The target is a PAS domain-containing protein from Denitrovibrio.

Target sequence: MDDVCGAMVQMDLDGRIISWNQSAENILGFKEEEVLGINGVQNIFVNNVGDEDMLDVAKTGEVYYSFESYVRNSNGEMQPVALVTSPISDEEGTVTGVTILISNILLI

The site centers on the target's V63 to E68, a stretch that is mostly β-strand, and takes in neighboring strands, loops and part of a helix. The binder is a 122-residue nanobody whose binding loops are CDR1, CDR2 and CDR3.

Starting binder sequence: QVQLQESGGGLVQAGGSLRLSCAASGSITRFDLMGWYRQAPGKEREFVATILNEEIIFYADSVKGRFTISRDNAKNTVYLQMNSLKPEDTAVYYCAVLRRGIVNSVESVNYWGQGTQVTVSS

Backbone model:
């Protein structure tokens, strides 16, 4: 039961992917070289009904948790996940990006 | 349906320590954030701390360094170790479960406990 965390994605405030670790590749199927520089909000973390924009929440310095989020995987399928969205801040406290921790919640 | 039962509250002198416990039952999972909020007399309920696991823990600035939250998933129990207590920490402490929303938001909480009184005398 080690599927709670490990997948980590970082994006800048424009939604461009700047980091994609091995666990994210294993869970979602994209290799880092396929997604670096691509807009993650438009392509992977697609609009979820009822959710606030994850970048807008991060810009306020707040952390957002969602148990019932969906992300697009490399097969084009909407995959259910748990997400923690945390702001990345510089030394002055200004938000410069977002870290997203992703956990797969497929259980059989 | 989640049920939350707090314990461990009481009266303590300033500088003292207390440990709160909250046992959860019902449809709780390891993907539910568990945490503590508090309400002092005449004030609105405010965030104290929340935990998903050992790597994902959040504290209010006013309690950082003094309070430690921990969680035992086998028992579905969350703990709050409160050290260096001040009279300003006097409040009813509520256990809470959150499944979606801004982590430190009262409005995002899905389930509340009944509360346990903590009173810190000078």
């Amino acid at each position: 039961m080690d599927d709670v965390c490990g997948a980590m994605v970082q994006m800048d405030l424009d939604g461009r992917i700047i980091s994609w670790n091995q666990s994210a590749e294993n869970i979602l199927g994209f290799k880092e070289e396929e997604v670096l520089g691509i807009n993650g909000v438009q392509n992977i973390f697609v609009n979820n009904v009822g959710d606030e924009d994850m970048l807008d929440v991060a810009k306020t310095g707040e952390v957002y948790y969602s148990f019932e989020s969906y992300v697009r995987n490399s097969n084009g399928e909407m995959q259910p996940v748990a997400l923690v969205t945390s702001p990345i801040s510089d030394e002055e406290g200004t938000v410069t990006g977002v870290t997203i921790l992703i956990s797969n919640i497929l259980l059989i | 349906q989640v049920q939350l039962q707090e314990s461990g509250g009481g009266l303590v002198q300033a500088g003292g320590s207390l440990r709160l416990s909250c046992a959860a039952s019902g449809s709780i999972t390891r993907f539910d954030l568990m945490g503590w909020y508090r309400q002092a007399p005449g004030k609105e309920r405010e965030f104290v701390a929340t935990i998903l696991n050992e790597e994902i823990i959040f504290y209010a600035d006013s309690v950082k360094g003094r309070f430690t939250i921990s969680r035992d998933n086998a028992k579905n129990t969350v703990y709050l170790q409160m050290n260096s207590l001040k009279p300003e920490d006097t409040a009813v402490y509520y256990c809470a479960v959150l499944r979606r929303g801004i982590v430190n938001s009262v409005e995002s909480v899905n389930y509340w406990g009944q509360g346990t009184q903590v009173t810190v005398s000078s």

Numbering runs sequentially along each chain, without an antibody scheme. Every structure and effect here comes from computer predictions, not measurements. Each step alters the parent sequence, meaning the best design so far, and residues belong to the binder unless assigned to the target.

## Step 1: L52D and G101Y

L52 in CDR2 rests against target Y65, and G101 in CDR3 hydrogen-bonds to that tyrosine's backbone. If you tried L52D and G101Y, what outcome would you anticipate?

A steep decline in predicted binding. No reliable pose emerges. A charge beside the ring or bulk beside the paired backbones could be responsible.

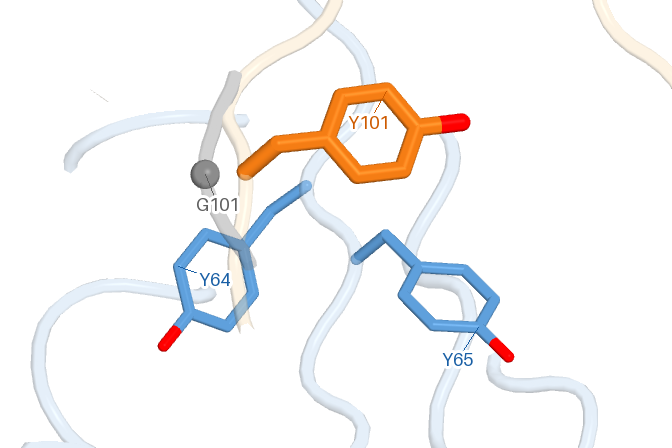
G101Y near target Y64 and Y65, with the old residue gray, the new one orange and the target's residues blue. Here and below, any dashes link polar atoms that lie close in one sampled model; a bond that most other predictions lack is treated as absent in the text.

## Step 2: L98P and G101S

L98 in CDR3 also touches target Y65, the backbone partner of G101. Do L98P and G101S bring a gain in affinity?

No, predicted affinity falls sharply, and the binder cannot be placed with confidence. Proline may distort the loop, and even serine may be too large at 101.

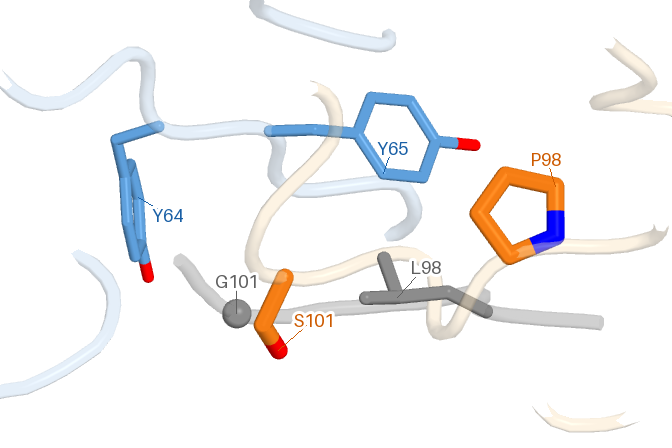
G101S and L98P beside target Y64 and Y65.

## Step 3: F31W and D32Y

In CDR1, F31 lies against target F67 and I105, with a backbone hydrogen bond to target Y65, while D32 has no lasting contact. Is binding preserved, improved or reduced following F31W and D32Y?

Improved, in the model, and both replacements join the parent sequence. W31 additionally reaches target A82 and S103, and Y32 meets target F67. The added aromatic surface probably outweighs the lost contacts of L98 with target Y65 and R100 with target S66.

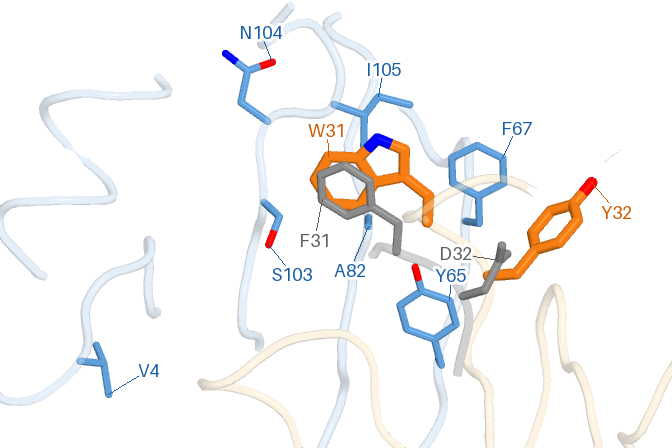
F31W and D32Y among target Y65, F67, A82, S103 and I105.

## Step 4: R30W and W31L

R30 in CDR1 has no steady partner, whereas W31 covers target F67, A82, S103 and I105. Is the interaction likely to be reinforced by R30W and W31L?

No, it is predicted to be badly undermined. L31 picks up target I108 but loses target A82 and S103. W30 finds no partner, so a tryptophan next door apparently cannot compensate.

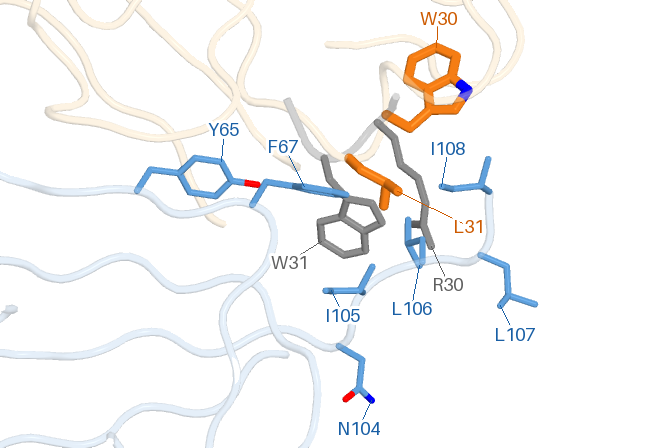
W31L and R30W near target Y65, F67, I105 and I108.

## Step 5: L52K and R100S

L52 touches target Y65, and R100 in CDR3 hydrogen-bonds to the backbone of target F67. Could you tell me whether L52K and R100S tend to improve or spoil binding?

They tend to spoil it, as modelled. Both contacts survive, leaving the cause unclear, though lysine may suit the aromatic ring less well than leucine.

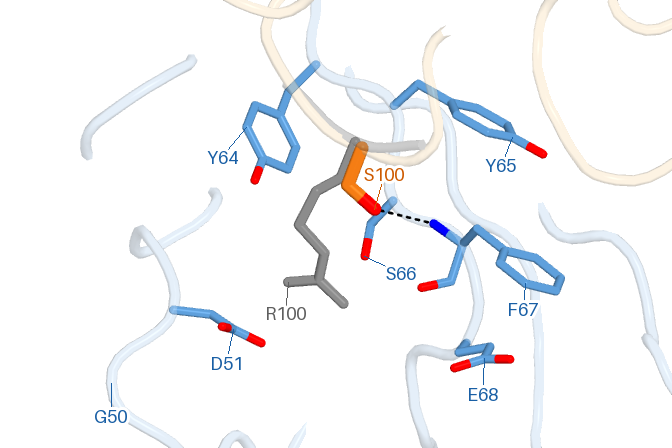
R100S near target D51, S66 and F67.

## Step 6: R30S and I102R

R30 makes no stable contact, and I102 in CDR3 leans on target E62. What is your best estimate: do R30S and I102R strengthen, weaken or preserve binding?

They strengthen it, by the computed estimate, and both are carried forward. R102 forms salt bridges with target E52 and E62 and lies along target V57 and Y64. R100 regains its bond to target S66, while E55 leaves target C5. S30 stays unengaged, so charge pairing is a plausible explanation, though neither replacement is tested alone.

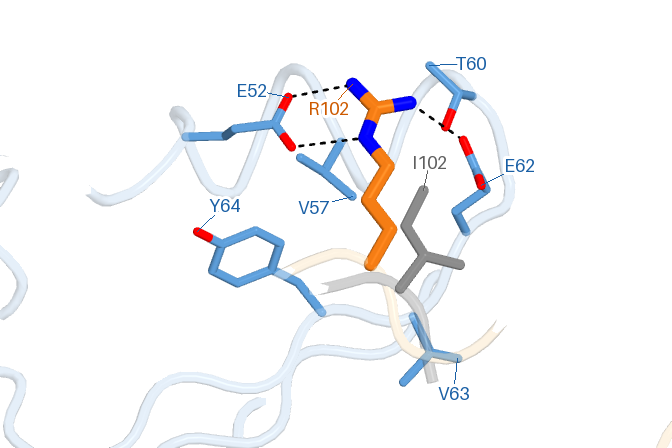
I102R among target E52, V57, E62 and Y64.

## Step 7: W31I and F58L

W31 spans the patch around target A82, and F58 in CDR2 touches target V63. What would you anticipate from W31I and F58L?

A large drop in predicted binding. The pose shifts: I31 misses target A82 and S103, and L58 moves to target V84. Y32 and R99 lose target F67, and R100 loses a salt bridge to target D51. New hydrogen bonds from N53 and E55 to target S103 seem poor compensation for the missing rings.

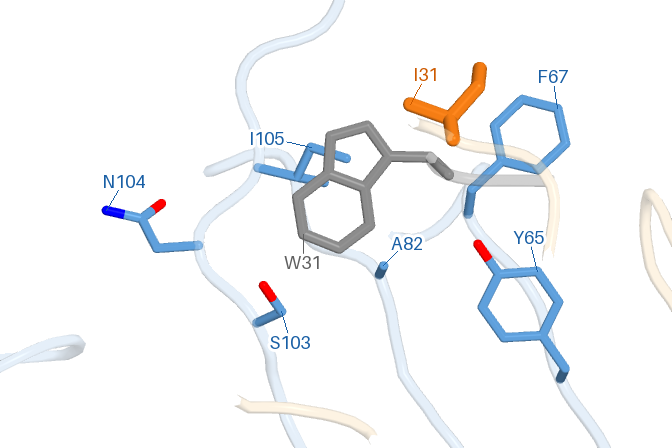
W31I near target F67, A82, S103 and I105.

## Step 8: W31S and G101F

W31 sits against target F67 and its neighbors, and G101 pairs with target Y65. Does affinity gain from W31S and G101F?

No, it is predicted to fall greatly, with no dependable pose. Serine probably leaves the patch uncovered, while phenylalanine may crowd the strand.

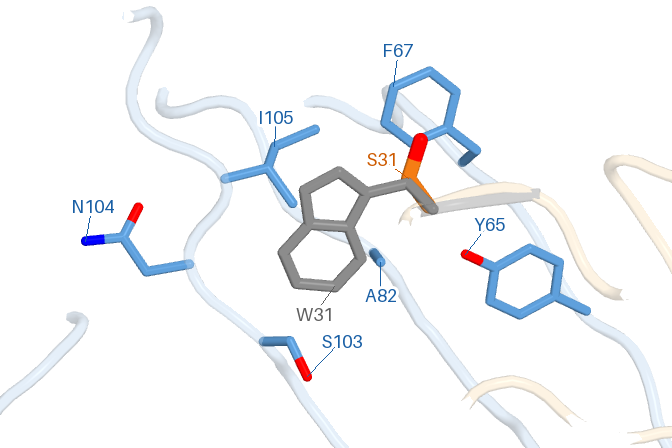
W31S, laid onto the parent sequence's pose, near target F67, A82 and I105.

## Step 9: L33F and F58L

L33 in CDR1 contacts target Y65, and F58 contacts target V63. Is binding preserved, improved or reduced after L33F and F58L?

Much reduced, in the prediction. Both positions keep their partners, but I56 loses target V84. Redistributing bulk may disturb the fit, although the contacts hardly explain so large a loss.

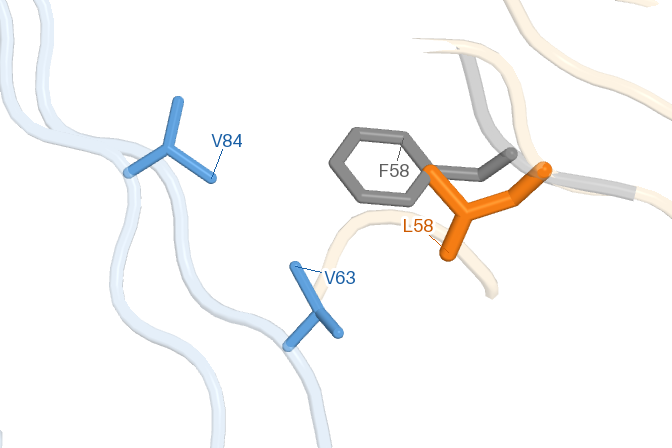
F58L beside target V63 and V84.

## Step 10: I56N and N104A

I56 in CDR2 rests on target V84, and the binder's N104 in CDR3 grazes target E62. Are I56N and N104A likely to reinforce the interaction?

Yes, the model has it reinforced, and both enter the parent sequence. N56 only brushes target V84 and L101, and A104 has no steady partner, so the contacts do not account for the gain.

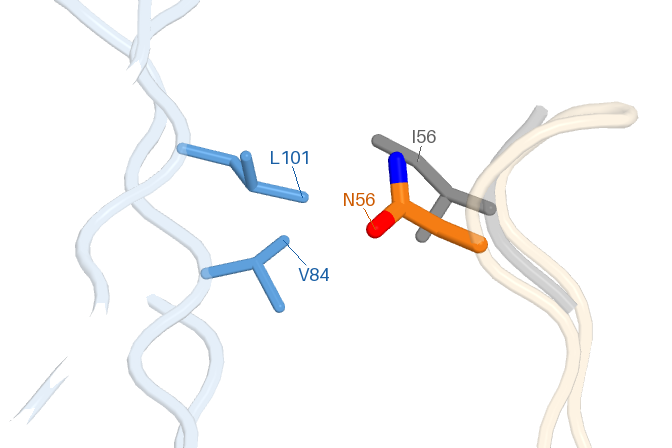
I56N beside target V84 and L101.

## Step 11: W31L and R102I

W31 reaches target A82 and S103, and R102 pairs with target E52 and E62. Would you say W31L and R102I improve or spoil binding?

They are expected to spoil it severely. L31 falls short of those residues, and I102 keeps the packing without the salt bridges. R100 trades the backbone of target F67 for that of target E68. Renewed packing by N56 and L98 apparently cannot offset the lost ring and charge.

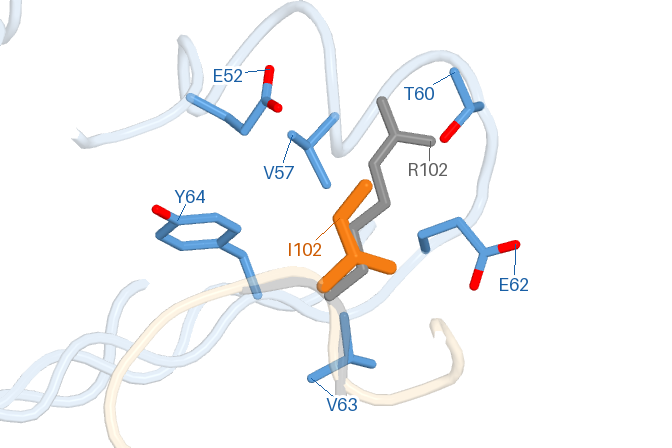
R102I among target E52, V57, E62 and Y64.

## Step 12: Y32N and G101H

Y32 lies against target F67, and G101 bonds to the backbone of target Y65. By your estimate, do Y32N and G101H strengthen, weaken or preserve binding?

They weaken it greatly, by the computed estimate, and the binder's placement becomes uncertain. Histidine may obstruct backbone pairing, and losing the tyrosine ring could add to the damage.

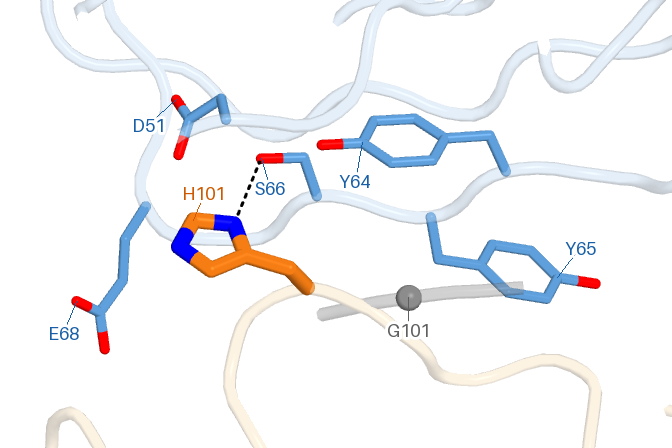
G101H near target Y64, Y65 and S66.

## Step 13: W31F and R102I

W31 extends to target A82 and S103, and R102 to the target's glutamates. If you restored the starting residues with W31F and R102I, what would you expect?

A marked decline in predicted binding. F31 misses target A82 and S103, the salt bridges at 102 vanish, and R100 loses target S66, though L98 regains target Y65. A smaller aromatic ring seems unable to cover the whole patch.

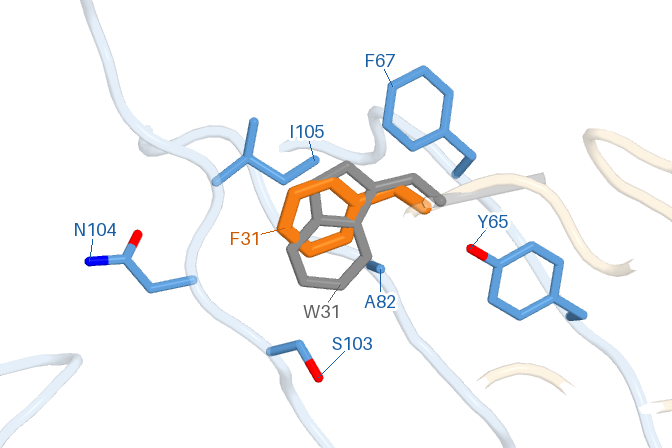
W31F near target F67, A82, S103 and I105.

## Step 14: F58S and R102Q

F58 touches target V63, while R102 bridges to target E52 and E62. Are F58S and R102Q gain-of-affinity replacements?

No, computed affinity drops steeply, and no trustworthy pose is found. Glutamine can hydrogen-bond but has no charge, and serine offers little nonpolar surface, so both contacts plausibly suffer.

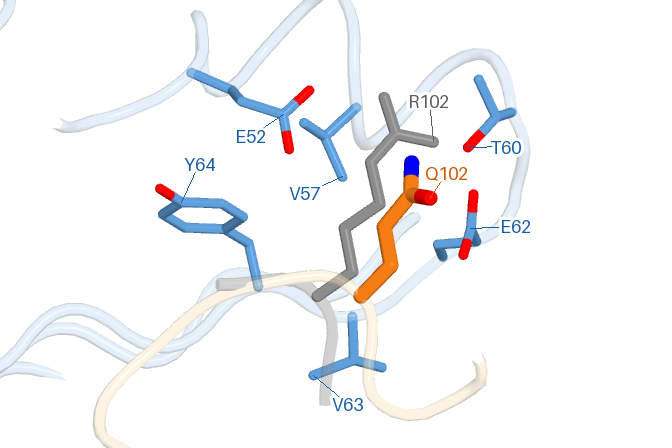
R102Q, laid onto the parent sequence's pose, near target E52, E62 and Y64.

## Step 15: E55V and R102L

E55 in CDR2 skims target G6, and R102 engages target E52, V57, E62 and Y64. Is binding preserved, improved or reduced following E55V and R102L?

Greatly reduced, as modelled. V55 has no lasting contact, and L102 merely rests against target E62 and Y64. The missing positive charge is a likely contributor.

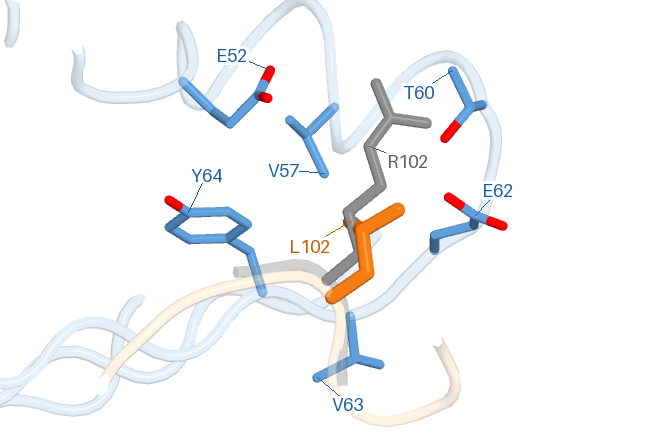
R102L among target E52, V57, E62 and Y64.

## Step 16: N56M and R100Y

N56 lightly touches target V84 and L101. R100 forms a salt bridge with target D51 and hydrogen bonds with target S66 and F67. Is the interaction likely to be reinforced by N56M and R100Y?

No, the prediction has it heavily undermined. M56 settles against target V84 and L101, but Y100 exchanges the polar contacts for packing against target V49, apparently a poor trade.

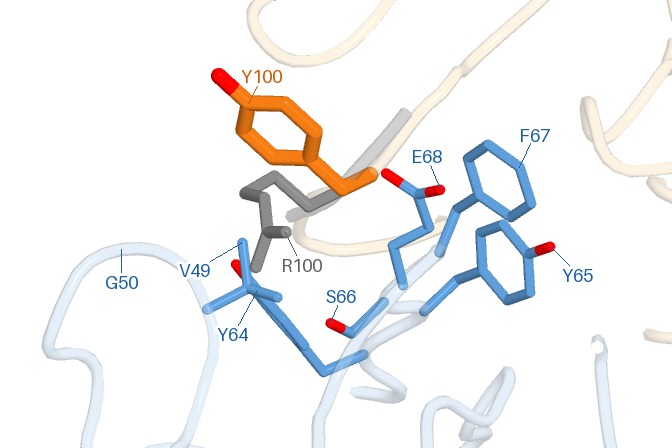
R100Y near target V49, S66 and F67.

## Step 17: L52V and R102L

L52 meets target Y65, and R102 pairs with target E52 and E62. Could you tell me whether L52V and R102L tend to help or spoil binding?

They spoil predicted binding badly. V52 still reaches target Y65 and T29 gains target F67, but L102 cannot form salt bridges, which again suggests that charge matters here.

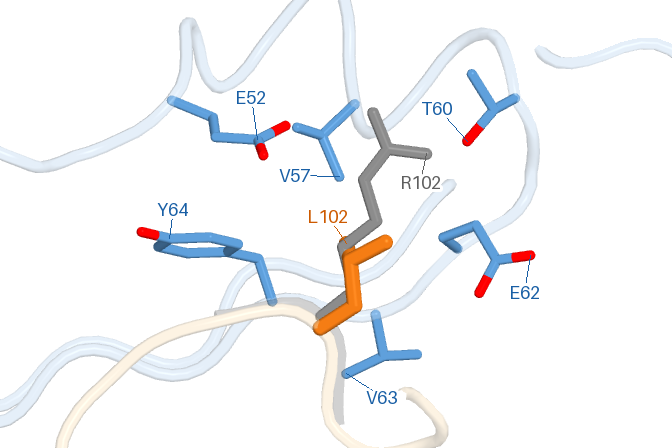
R102L beside target E52, E62 and Y64.

## Step 18: L52P and G101S

L52 packs against target Y65, and G101 bonds to its backbone. What is your best estimate for binding with L52P and G101S?

Far weaker, by the computed estimate, with no convincing pose. Proline may bend CDR2 out of shape. However, the pose is lost with each replacement of G101, whatever accompanies it, which suggests a need for glycine's small size or flexibility.

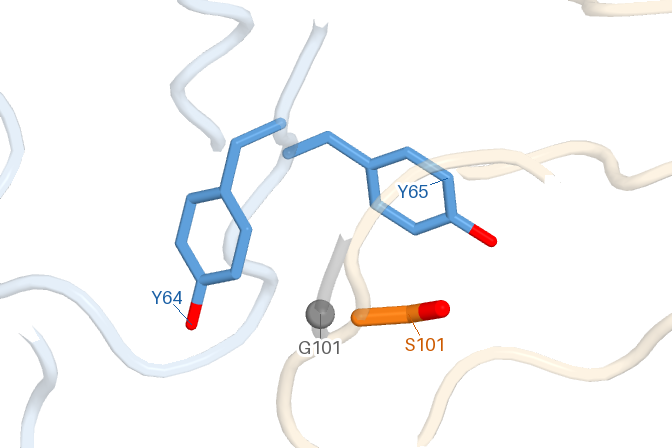
G101S beside target Y64 and Y65.

## Step 19: Y32F and R100L

Y32 touches target F67, and R100 bonds with target D51, S66 and F67. If you tried Y32F and R100L, what would you anticipate?

A large decline in predicted binding. F32 keeps its partner, while L100 touches only target V49. Losing arginine's polar contacts seems the likelier cause, though the tyrosine hydroxyl may also matter.

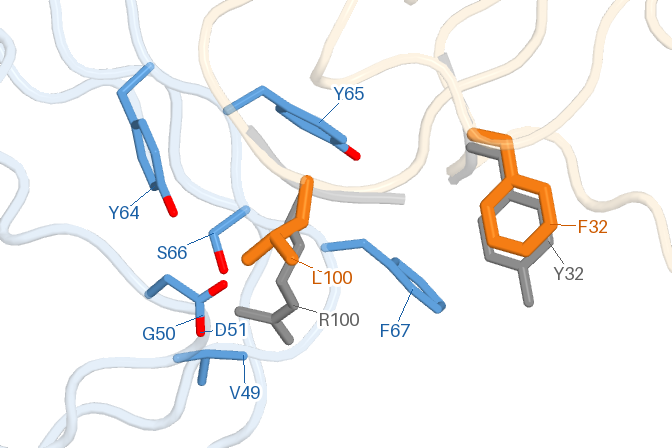
R100L and Y32F near target V49, D51, S66 and F67.

## What the target favors

The best design comes from step 10 and carries R30S, F31W, D32Y, I56N, I102R and N104A. It is predicted to bind far better than the starting binder, with a confidently modelled interface.

Final binder sequence: QVQLQESGGGLVQAGGSLRLSCAASGSITSWYLMGWYRQAPGKEREFVATILNEENIFYADSVKGRFTISRDNAKNTVYLQMNSLKPEDTAVYYCAVLRRGRVASVESVNYWGQGTQVTVSS

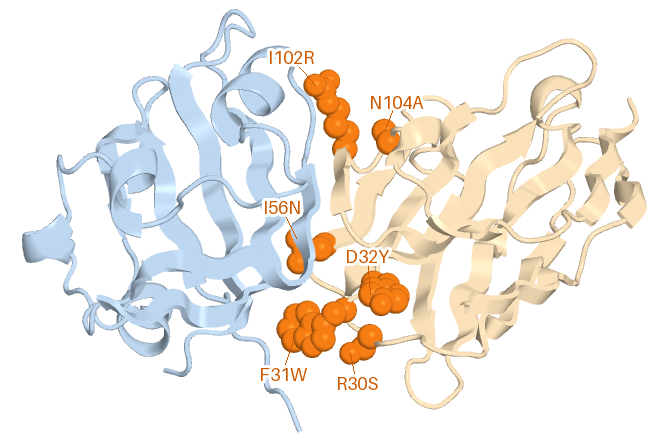
The final complex, with the target pale blue, the binder pale orange and side chains that differ from the start shown as orange spheres.

The predictions favor a CDR3 that runs along the target's strand, with the backbones of R99, G101 and V103 bonded to target F67, Y65 and V63 respectively. They favor glycine at 101 flanked by arginines, with R100 reaching target D51 and R102 reaching target E52 and E62.

Around that core, they favor aromatic and nonpolar side chains: tryptophan at 31 across target F67, A82, S103 and I105, a ring at 32 against target F67, leucines at 33 and 52 against target Y65, and phenylalanine at 58 on target V63.

They argue against replacing G101, shrinking W31 or F58, removing the charge at 100 or 102, and putting proline at 52 or 98. Because the replacements come in pairs, these preferences are inferences, firmest at 31, 100, 101 and 102, where different combinations point the same way.